A lysine on a helix near the target's N terminus stood out at this site, surrounded by acidic and aromatic side chains from the starting antibody Fv. The target was a DUF2958 domain-containing protein from Alphaproteobacteria, possibly just one domain of it.

Target: MPQKLITKAIAGKLISNWDKDGDITPPVARIVSPVGGATWLLLCAKPEDPDIMFGLCDLGMGEPELGYVSLAELKAIRVPVRVRFGNENRKLGELPLERDLYFEATHPLMVYWQAAKDAGRIIEYPDKLKAAAAKLAESAGD

Starting Fv: VH: EVQLQESGAELMKPGASVKISCKATGYNITDYYTEWIKQRPGHSLEWIGEIYLGDNITYYNEKVKGKVTFTADASSNTAYMQLSSLTSEDSAVYYCARGDFVMEYWGQGTTLTVSS VL: DIELTQSPATLSVTPGDSVSLSCRASQSLDGNVHWYQQKSHESPRLLIKYIRVSESGIPSRFSGSGSGTDFTLSINSVETEDFGVYFCQQDDGDGSTFGGGTKLDIK

Co-folded model of the target and the binder:
């Protein structure tokens, strides 16, 4: 049975986070492409129009960034599945994005963003997140 | 203009099956969840479940698993709910609604009466 | 399962009165709490979404508030078209549930 990309329960958490500070608020959901490196860490959604979401976005092209993303656009993404047959790069089909069913955020969104900036991609290794958190604490002291 | 038109009232015998339709106009059902809600006389609203045709996603209230099946047809822009093994407790008004997190638009309701 | 308890079950008022309708959850909820109005022989209508956000076209006399386990729909200066049943709904946790409803009746 395929899973919903965003459940109503997750939408409620996203909406409750709209007015919260990303420096202390962890992301609620991790959305991934099943092929390639695209990843989204979603923090909040606009209560008046929850299609408008905000989070850390990484399209797998070395430029992770904070930004707004449309839920309808995420739902509509189809990622081609390709294989090589000799000299040909043949499309076998398409897959939708998936929600990471086991995601549990360990840090606020801004820690994930600092770690992603340092790495050029979203990174979730504990030692990298701990280093990013320490770096942010030093900057706040300035 | 967004509208949801449900099929007409049904009078059924215990043990039978019935299929209620919900035809959408003003939007494409593949872009939205279709919600199903039951209301027995003198009772509150009861969420039955939802279907999202775009990814063939269905979720059922655990209390109705095995009783209810959702389907949809993109070419006719119509969602369906089938109830099986009908009992008198299935007598109710059944609503469909368009919902992506909230139920903004509702059908007019289908009255199902199950009597022996 | 999350239970929503609405109180009172019936509230009799005169047009012009201001009223508050209560919805209490069996456990703490996030922002996914909504309010619907159902008039006699009609389908439900969404009034308030996400605790306090009015749906388009809803009169300003309706407002929502609350957090945790306690949520309130307020109607300032009730009008004759407001009589009917009001339901709260939640969708945090294991599926969606509705409260038992509060009937707003003319005194």
């Amino acid at each position: 049975m395929p899973q919903k990309l965003i459940t109503k329960a997750i939408a409620g958490k996203l909406i409750s986070n709209w007015d919260k500070d990303g420096d202390i608020t962890p992301p609620v959901a991790r959305i991934v492409s099943p092929v390639g490196g695209a990843t989204w860490l979603l923090l909040c959604a606009k209560p008046e129009d929850p299609d408008i979401m905000f989070g850390l976005c990484d399209l797998g092209m070395g430029e992770p960034e904070l930004g707004y993303v449309s839920l309808a656009e995420l739902k509509a993404i189809r990622v081609p599945v390709r294989v090589r047959f000799g000299n040909e790069n043949r499309k076998l089909g398409e897959l939708p994005l998936e929600r990471d069913l086991y995601f549990e955020a360990t840090h606020p969104l801004m820690v994930y963003w600092q770690a992603a900036k340092d790495a050029g991609r979203i990174i979730e290794y504990p030692d990298k997140l701990k280093a990013a958190a320490a770096k942010l604490a030093e900057s706040a002291g300035d | 203009e967004v509208q949801l038109q449900e099929s007409g009232a049904e009078l059924m015998k215990p043990g039978a099956s019935v299929k209620i339709s919900c035809k959408a106009t003003g939007y494409n059902i593949t872009d939205y969840y279709t919600e199903w809600i039951k209301q027995r006389p003198g009772h509150s609203l009861e969420w039955i479940g939802e279907i999202y045709l775009g990814d063939n996603i269905t979720y059922y209230n655990e209390k109705v698993k095995g009783k209810v099946t959702f389907t949809a047809d993109a070419s006719s822009n119509t969602a369906y709910m089938q109830l099986s093994s009908l009992t008198s407790e299935d007598s109710a008004v059944y609503y469909c609604a368009r919902g992506d997190f909230v139920m903004e638009y509702w059908g007019q309701g289908t009255t199902l009466t199950v009597s022996s | 399962d999350i239970e929503l308890t609405q109180s009172p079950a019936t509230l009799s008022v005169t047009p012009g009165d201001s009223v508050s309708l209560s919805c209490r959850a069996s456990q703490s909820l996030d922002g996914n709490v909504h309010w619907y109005q159902q008039k006699s022989h009609e389908s439900p209508r969404l009034l308030i979404k996400y605790i306090r956000v009015s749906e388009s076209g809803i009169p300003s006399r309706f407002s929502g508030s609350g957090s945790g386990t306690d949520f309130t729909l307020s109607i300032n200066s009730v009008e004759t078209e407001d009589f009917g049943v009001y339901f709260c709904q939640q969708d945090d946790g294991d599926g969606s549930t509705f409260g038992g409803g509060t009937k707003l009746d003319i005194k």

That lysine was target K8; numbering is sequential along each chain, not by an antibody scheme. Every structure and binding effect here is a model's best guess, and none was measured.

## Step 1: VH T58I and VL G31A

VH T58 only grazed target M1, while VL G31 brushed target G12 and S16. The predicted outcome for engagement of the target was an improvement, and both mutations were kept. VH I58 made no lasting contact, but VL A31 settled against target G12 and I15. Its methyl group plausibly filled the space beside the helix glycine, though neither mutation was tested alone.

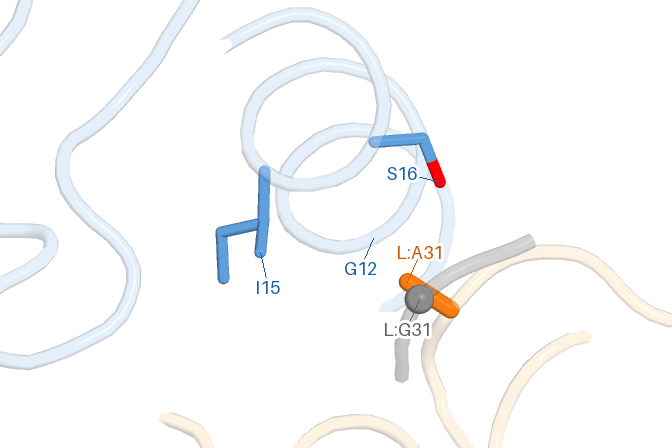
VL G31A beside target G12, I15 and S16, with the old side chain gray, the new one orange and target residues blue. Here and below, any dashes link polar atoms that lie close in one sampled model; only those that persist from model to model count as bonds in the text.

## Step 2: VH Y33D

VH Y33, in CDR-H1, lay against target K4. Computed against the running best, Y33D was positive for binding and was carried forward. The aspartate formed a salt bridge with K4, suggesting that this loop lysine preferred an opposite charge to an aromatic ring.

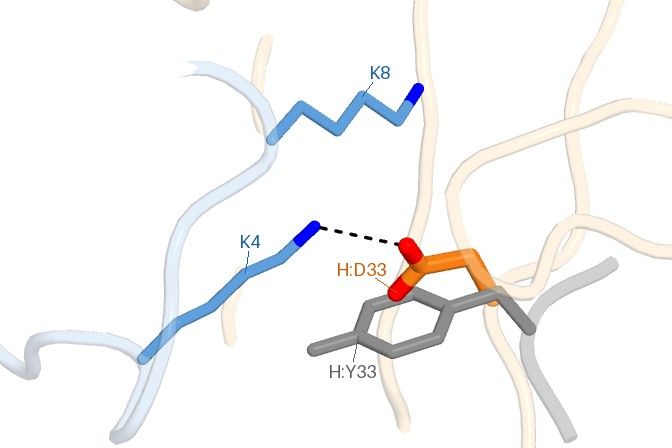
VH Y33D with target K4 and K8.

## Step 3: VL G93L

VL G93, in CDR-L3, had no consistent contact with the target. The modelled verdict on G93L was inconsequential, so the glycine stayed. The leucine just reached target A9, while VL A31 lost touch with target I15. The position was probably too peripheral for extra bulk to help.

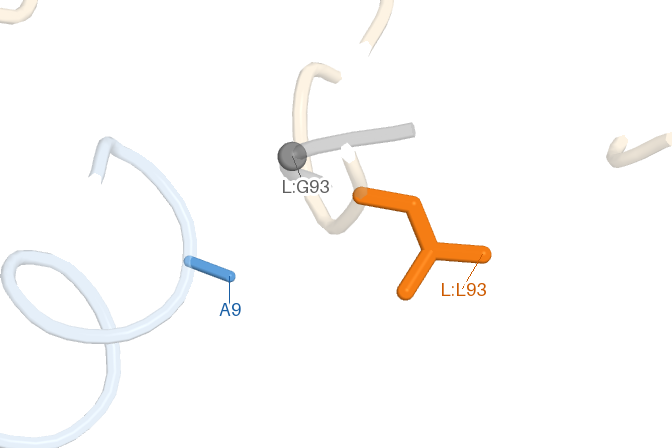
VL G93L with target A9.

## Step 4: VL D91W

VL D91 leaned on target K8 and formed a salt bridge with it. After D91W, predicted affinity was level with the running best, which stood. The tryptophan kept contact with K8 without the charge pairing. Ring contact may have compensated, or the acidic VH E35 and E50 may have been partners enough for that lysine.

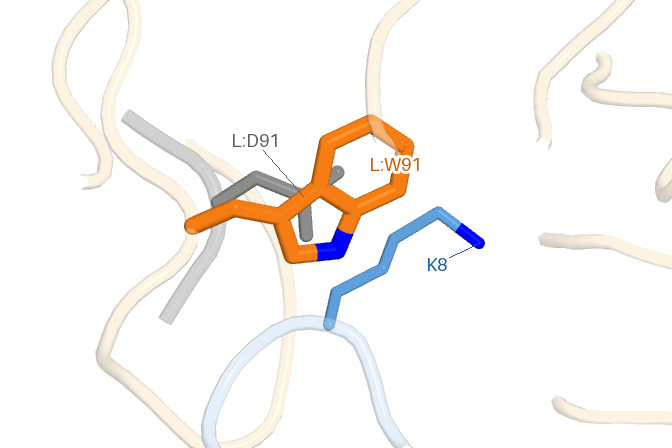
VL D91W with target K8.

## Step 5: VH D33Y/I57L

VH D33 was paired with target K4, and VH I57 rested along target P2, Q3 and K4. The predicted outcome for engagement was a loss, and the pair was dropped. Leucine covered the same residues as isoleucine, while tyrosine touched K4 without a salt bridge. Since D33Y undid step 2, it was the likelier cause.

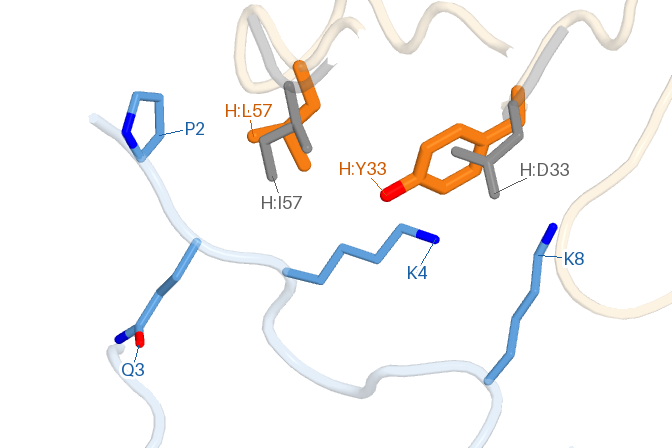
VH D33Y/I57L with target P2, Q3, K4 and K8.

## Step 6: VL D30N/D91Y

VL D30 skimmed target G12, K13 and S16, and VL D91 still paired with target K8. The computed comparison was flat for binding, leaving the running best in place. VL N30 lay against K13 and VL Y91 against K8. As in step 4, an aromatic ring seemed an adequate substitute for the acid at VL 91.

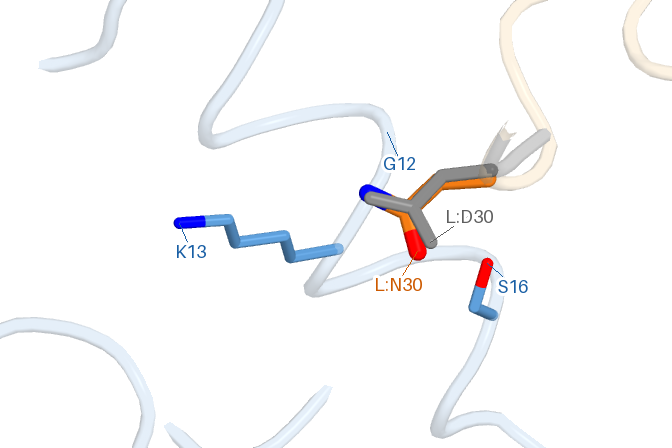
VL D30N with target G12, K13 and S16.

## Step 7: VH E50W and VL K49L

VH E50 bridged target K4 and K8, while the framework residue VL K49 hydrogen-bonded to the backbone of target E48. The modelled verdict was no real difference, and neither was kept. VH W50 rested on K4, VH Y52 joined it there, and VL L49 had no stable contact. The new packing may have offset the lost polar interactions.

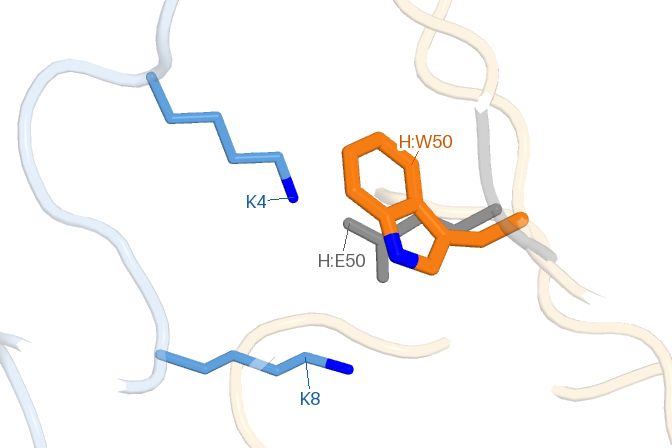
VH E50W with target K4 and K8.

## Step 8: VL Y50L/V53K

In CDR-L2, VL Y50 covered target I15 and P50, and VL V53 sat against target P47 and E48. After Y50L/V53K, the binder showed a large loss in predicted affinity, and the pair was discarded. The leucine held only I15, the lysine hardly reached P47, and VH F101 lost contact with target I6 and K8. Poorer cover of this proline-rich loop may have unsettled the neighbouring interface, though the damage could not be assigned to either mutation.

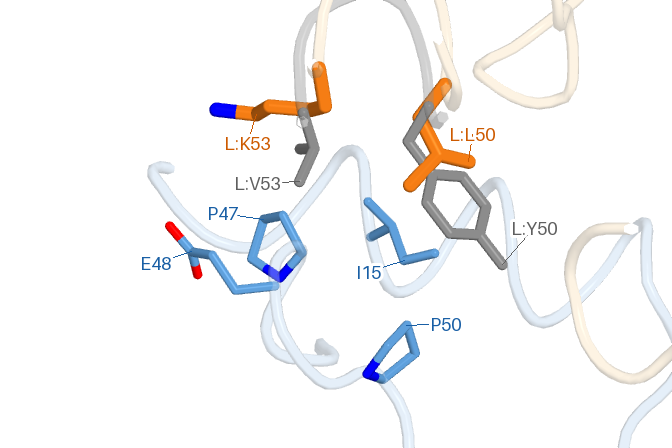
VL Y50L/V53K with target I15, P47, E48 and P50.

## Step 9: VH Y59Q

VH Y59 had no persistent target contact in the running best. The predicted outcome of Y59Q was no change, so it was set aside. Glutamine found no partner either. Nearby, target K4 lost its salt bridge to VH E50 and gained contact with VH Y52, hinting that it could be accommodated in several ways.

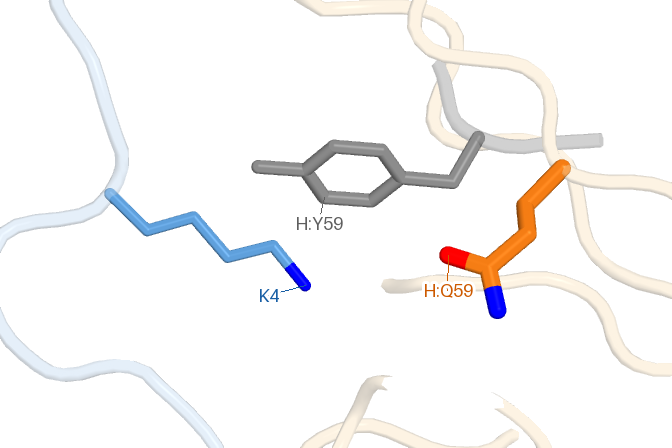
VH Y59Q with target K4.

## Step 10: VH Y52V

VH Y52, in CDR-H2, made only glancing contact with target K4. Computed against the running best, Y52V was neutral for binding and was not adopted. Valine sat more firmly against K4 to no evident benefit, so the ring was probably contributing little.

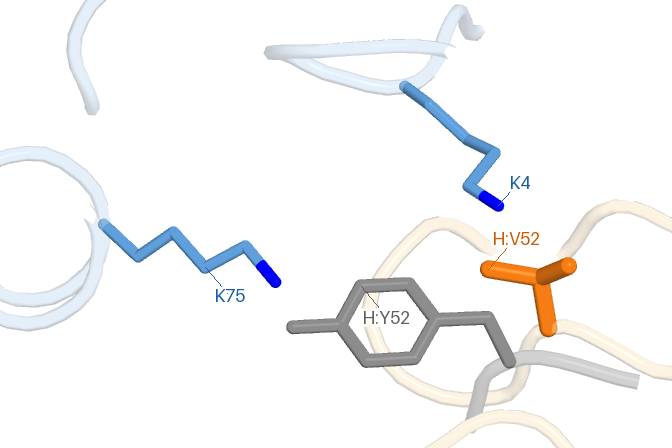
VH Y52V with target K4 and K75.

## Step 11: VH I57D and VL A31T

VH I57 lay along target P2, Q3 and K4, and VL A31 against target G12 and I15. The modelled verdict was again inconsequential, and the running best stood. VH D57 lost those contacts and VL T31 retained only G12. Gains elsewhere, including a backbone hydrogen bond between VH D31 and target K75, may have balanced the losses.

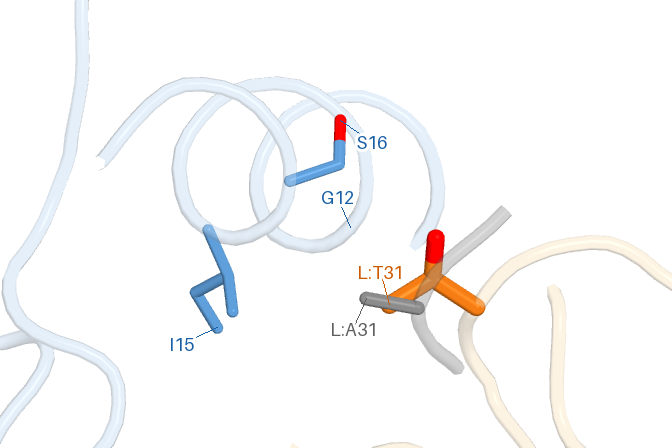
VL A31T with target G12, I15 and S16.

## Step 12: VH F101V and VL A31I

VH F101, in CDR-H3, nestled among target I6, K8, A11, P50 and L71, while VL A31 met target G12 and I15. After both mutations, expected affinity matched the running best, and neither was retained. Valine reached only A11 and P50, and isoleucine only G12. The contacts did not explain why so much lost packing cost so little.

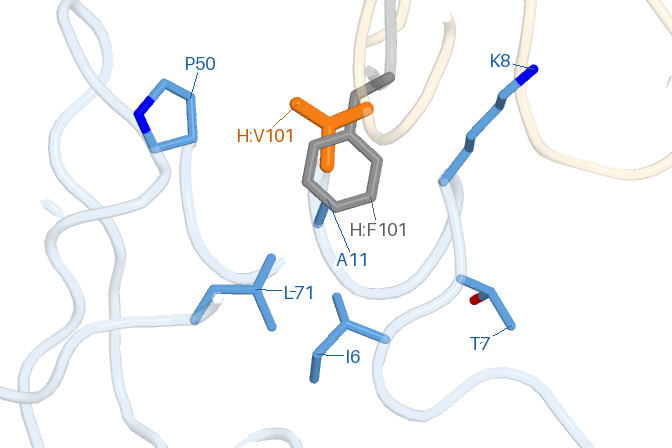
VH F101V with target I6, T7, K8, A11, P50 and L71.

## Step 13: VH D100Y and VL D92K

VH D100 was only loosely in touch with target K75, as was VL D92 with target A9. The predicted outcome for engagement was a large improvement, and this became the running best. VH Y100 hydrogen-bonded to target D51 and lay against both D51 and L71, while VH F101 added target T7. VL K92 still only brushed A9. Tyrosine plausibly suited this spot by offering a ring to the leucine and a hydroxyl to the aspartate, but the VL charge reversal may also have contributed.

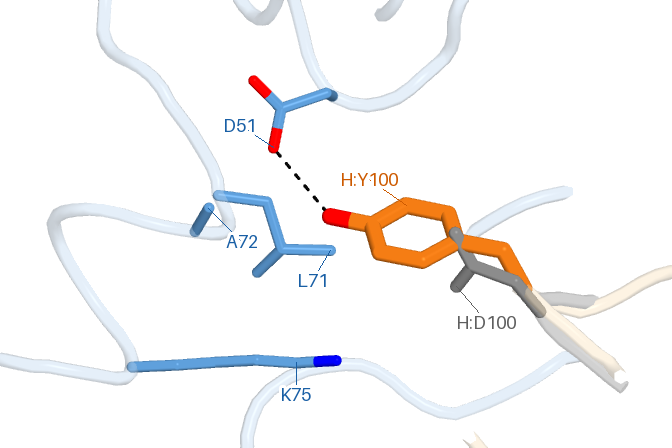
VH D100Y with target D51, L71, A72 and K75.

## Step 14: VH D33Y/E35W

VH D33 and E35 formed salt bridges with target K4 and K8, respectively. The computed comparison was negative for binding, so both acids stayed. The tyrosine rested on K4, the tryptophan scarcely met K8, and VH Y100 lost its hydrogen bond to target D51. The lost charge pairing was a likely cause, consistent with steps 2 and 5, though the share due to E35W was unclear.

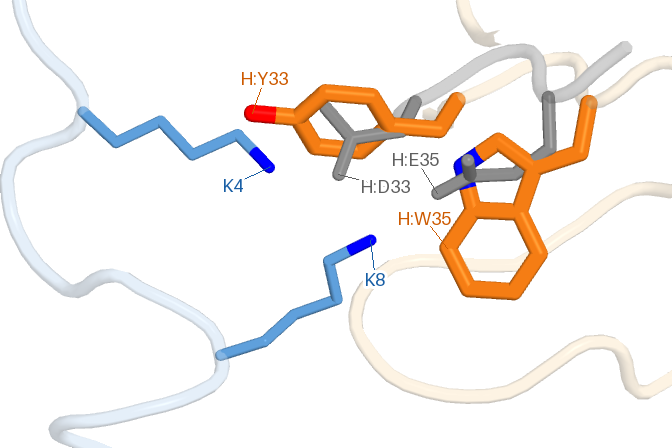
VH D33Y/E35W with target K4 and K8.

## What the predictions favored

The best design came from step 13 and carried VH Y33D/T58I/D100Y and VL G31A/D92K. Its predicted binding was far better than the start's, with a confidently modelled interface.

Final Fv: VH: EVQLQESGAELMKPGASVKISCKATGYNITDYDTEWIKQRPGHSLEWIGEIYLGDNIIYYNEKVKGKVTFTADASSNTAYMQLSSLTSEDSAVYYCARGYFVMEYWGQGTTLTVSS VL: DIELTQSPATLSVTPGDSVSLSCRASQSLDANVHWYQQKSHESPRLLIKYIRVSESGIPSRFSGSGSGTDFTLSINSVETEDFGVYFCQQDKGDGSTFGGGTKLDIK

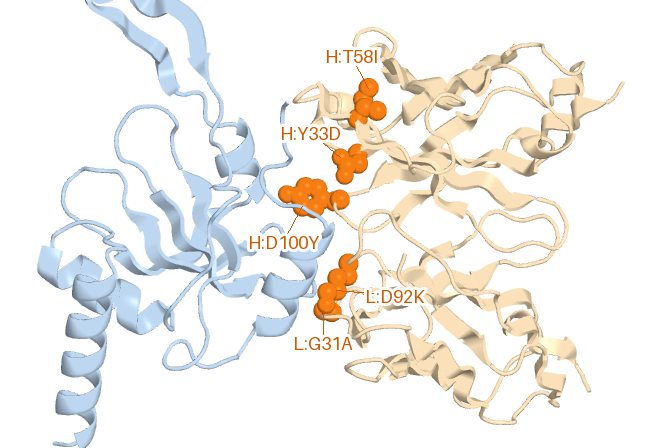
The final complex, with the target pale blue, the binder pale orange and side chains that differ from the start as orange spheres.

The predictions favored acidic partners for target K4 and K8, most clearly aspartate at VH 33, backed by VH E35 and E50. They also favored tyrosine at VH 100 against target D51 and L71, and alanine at VL 31 against the helix at target G12 and I15, though each arrived with a second mutation. VH F101 supplied broad hydrophobic contact, but valine was tolerated in the one pairing tried. Larger side chains at VL 91 and 93 brought no predicted gain.

The changes to avoid were putting tyrosine back at VH 33 and replacing VL Y50 and V53 together with leucine and lysine. There, the models preferred an aromatic ring and a small hydrophobic side chain over target I15 and the P47 to P50 loop.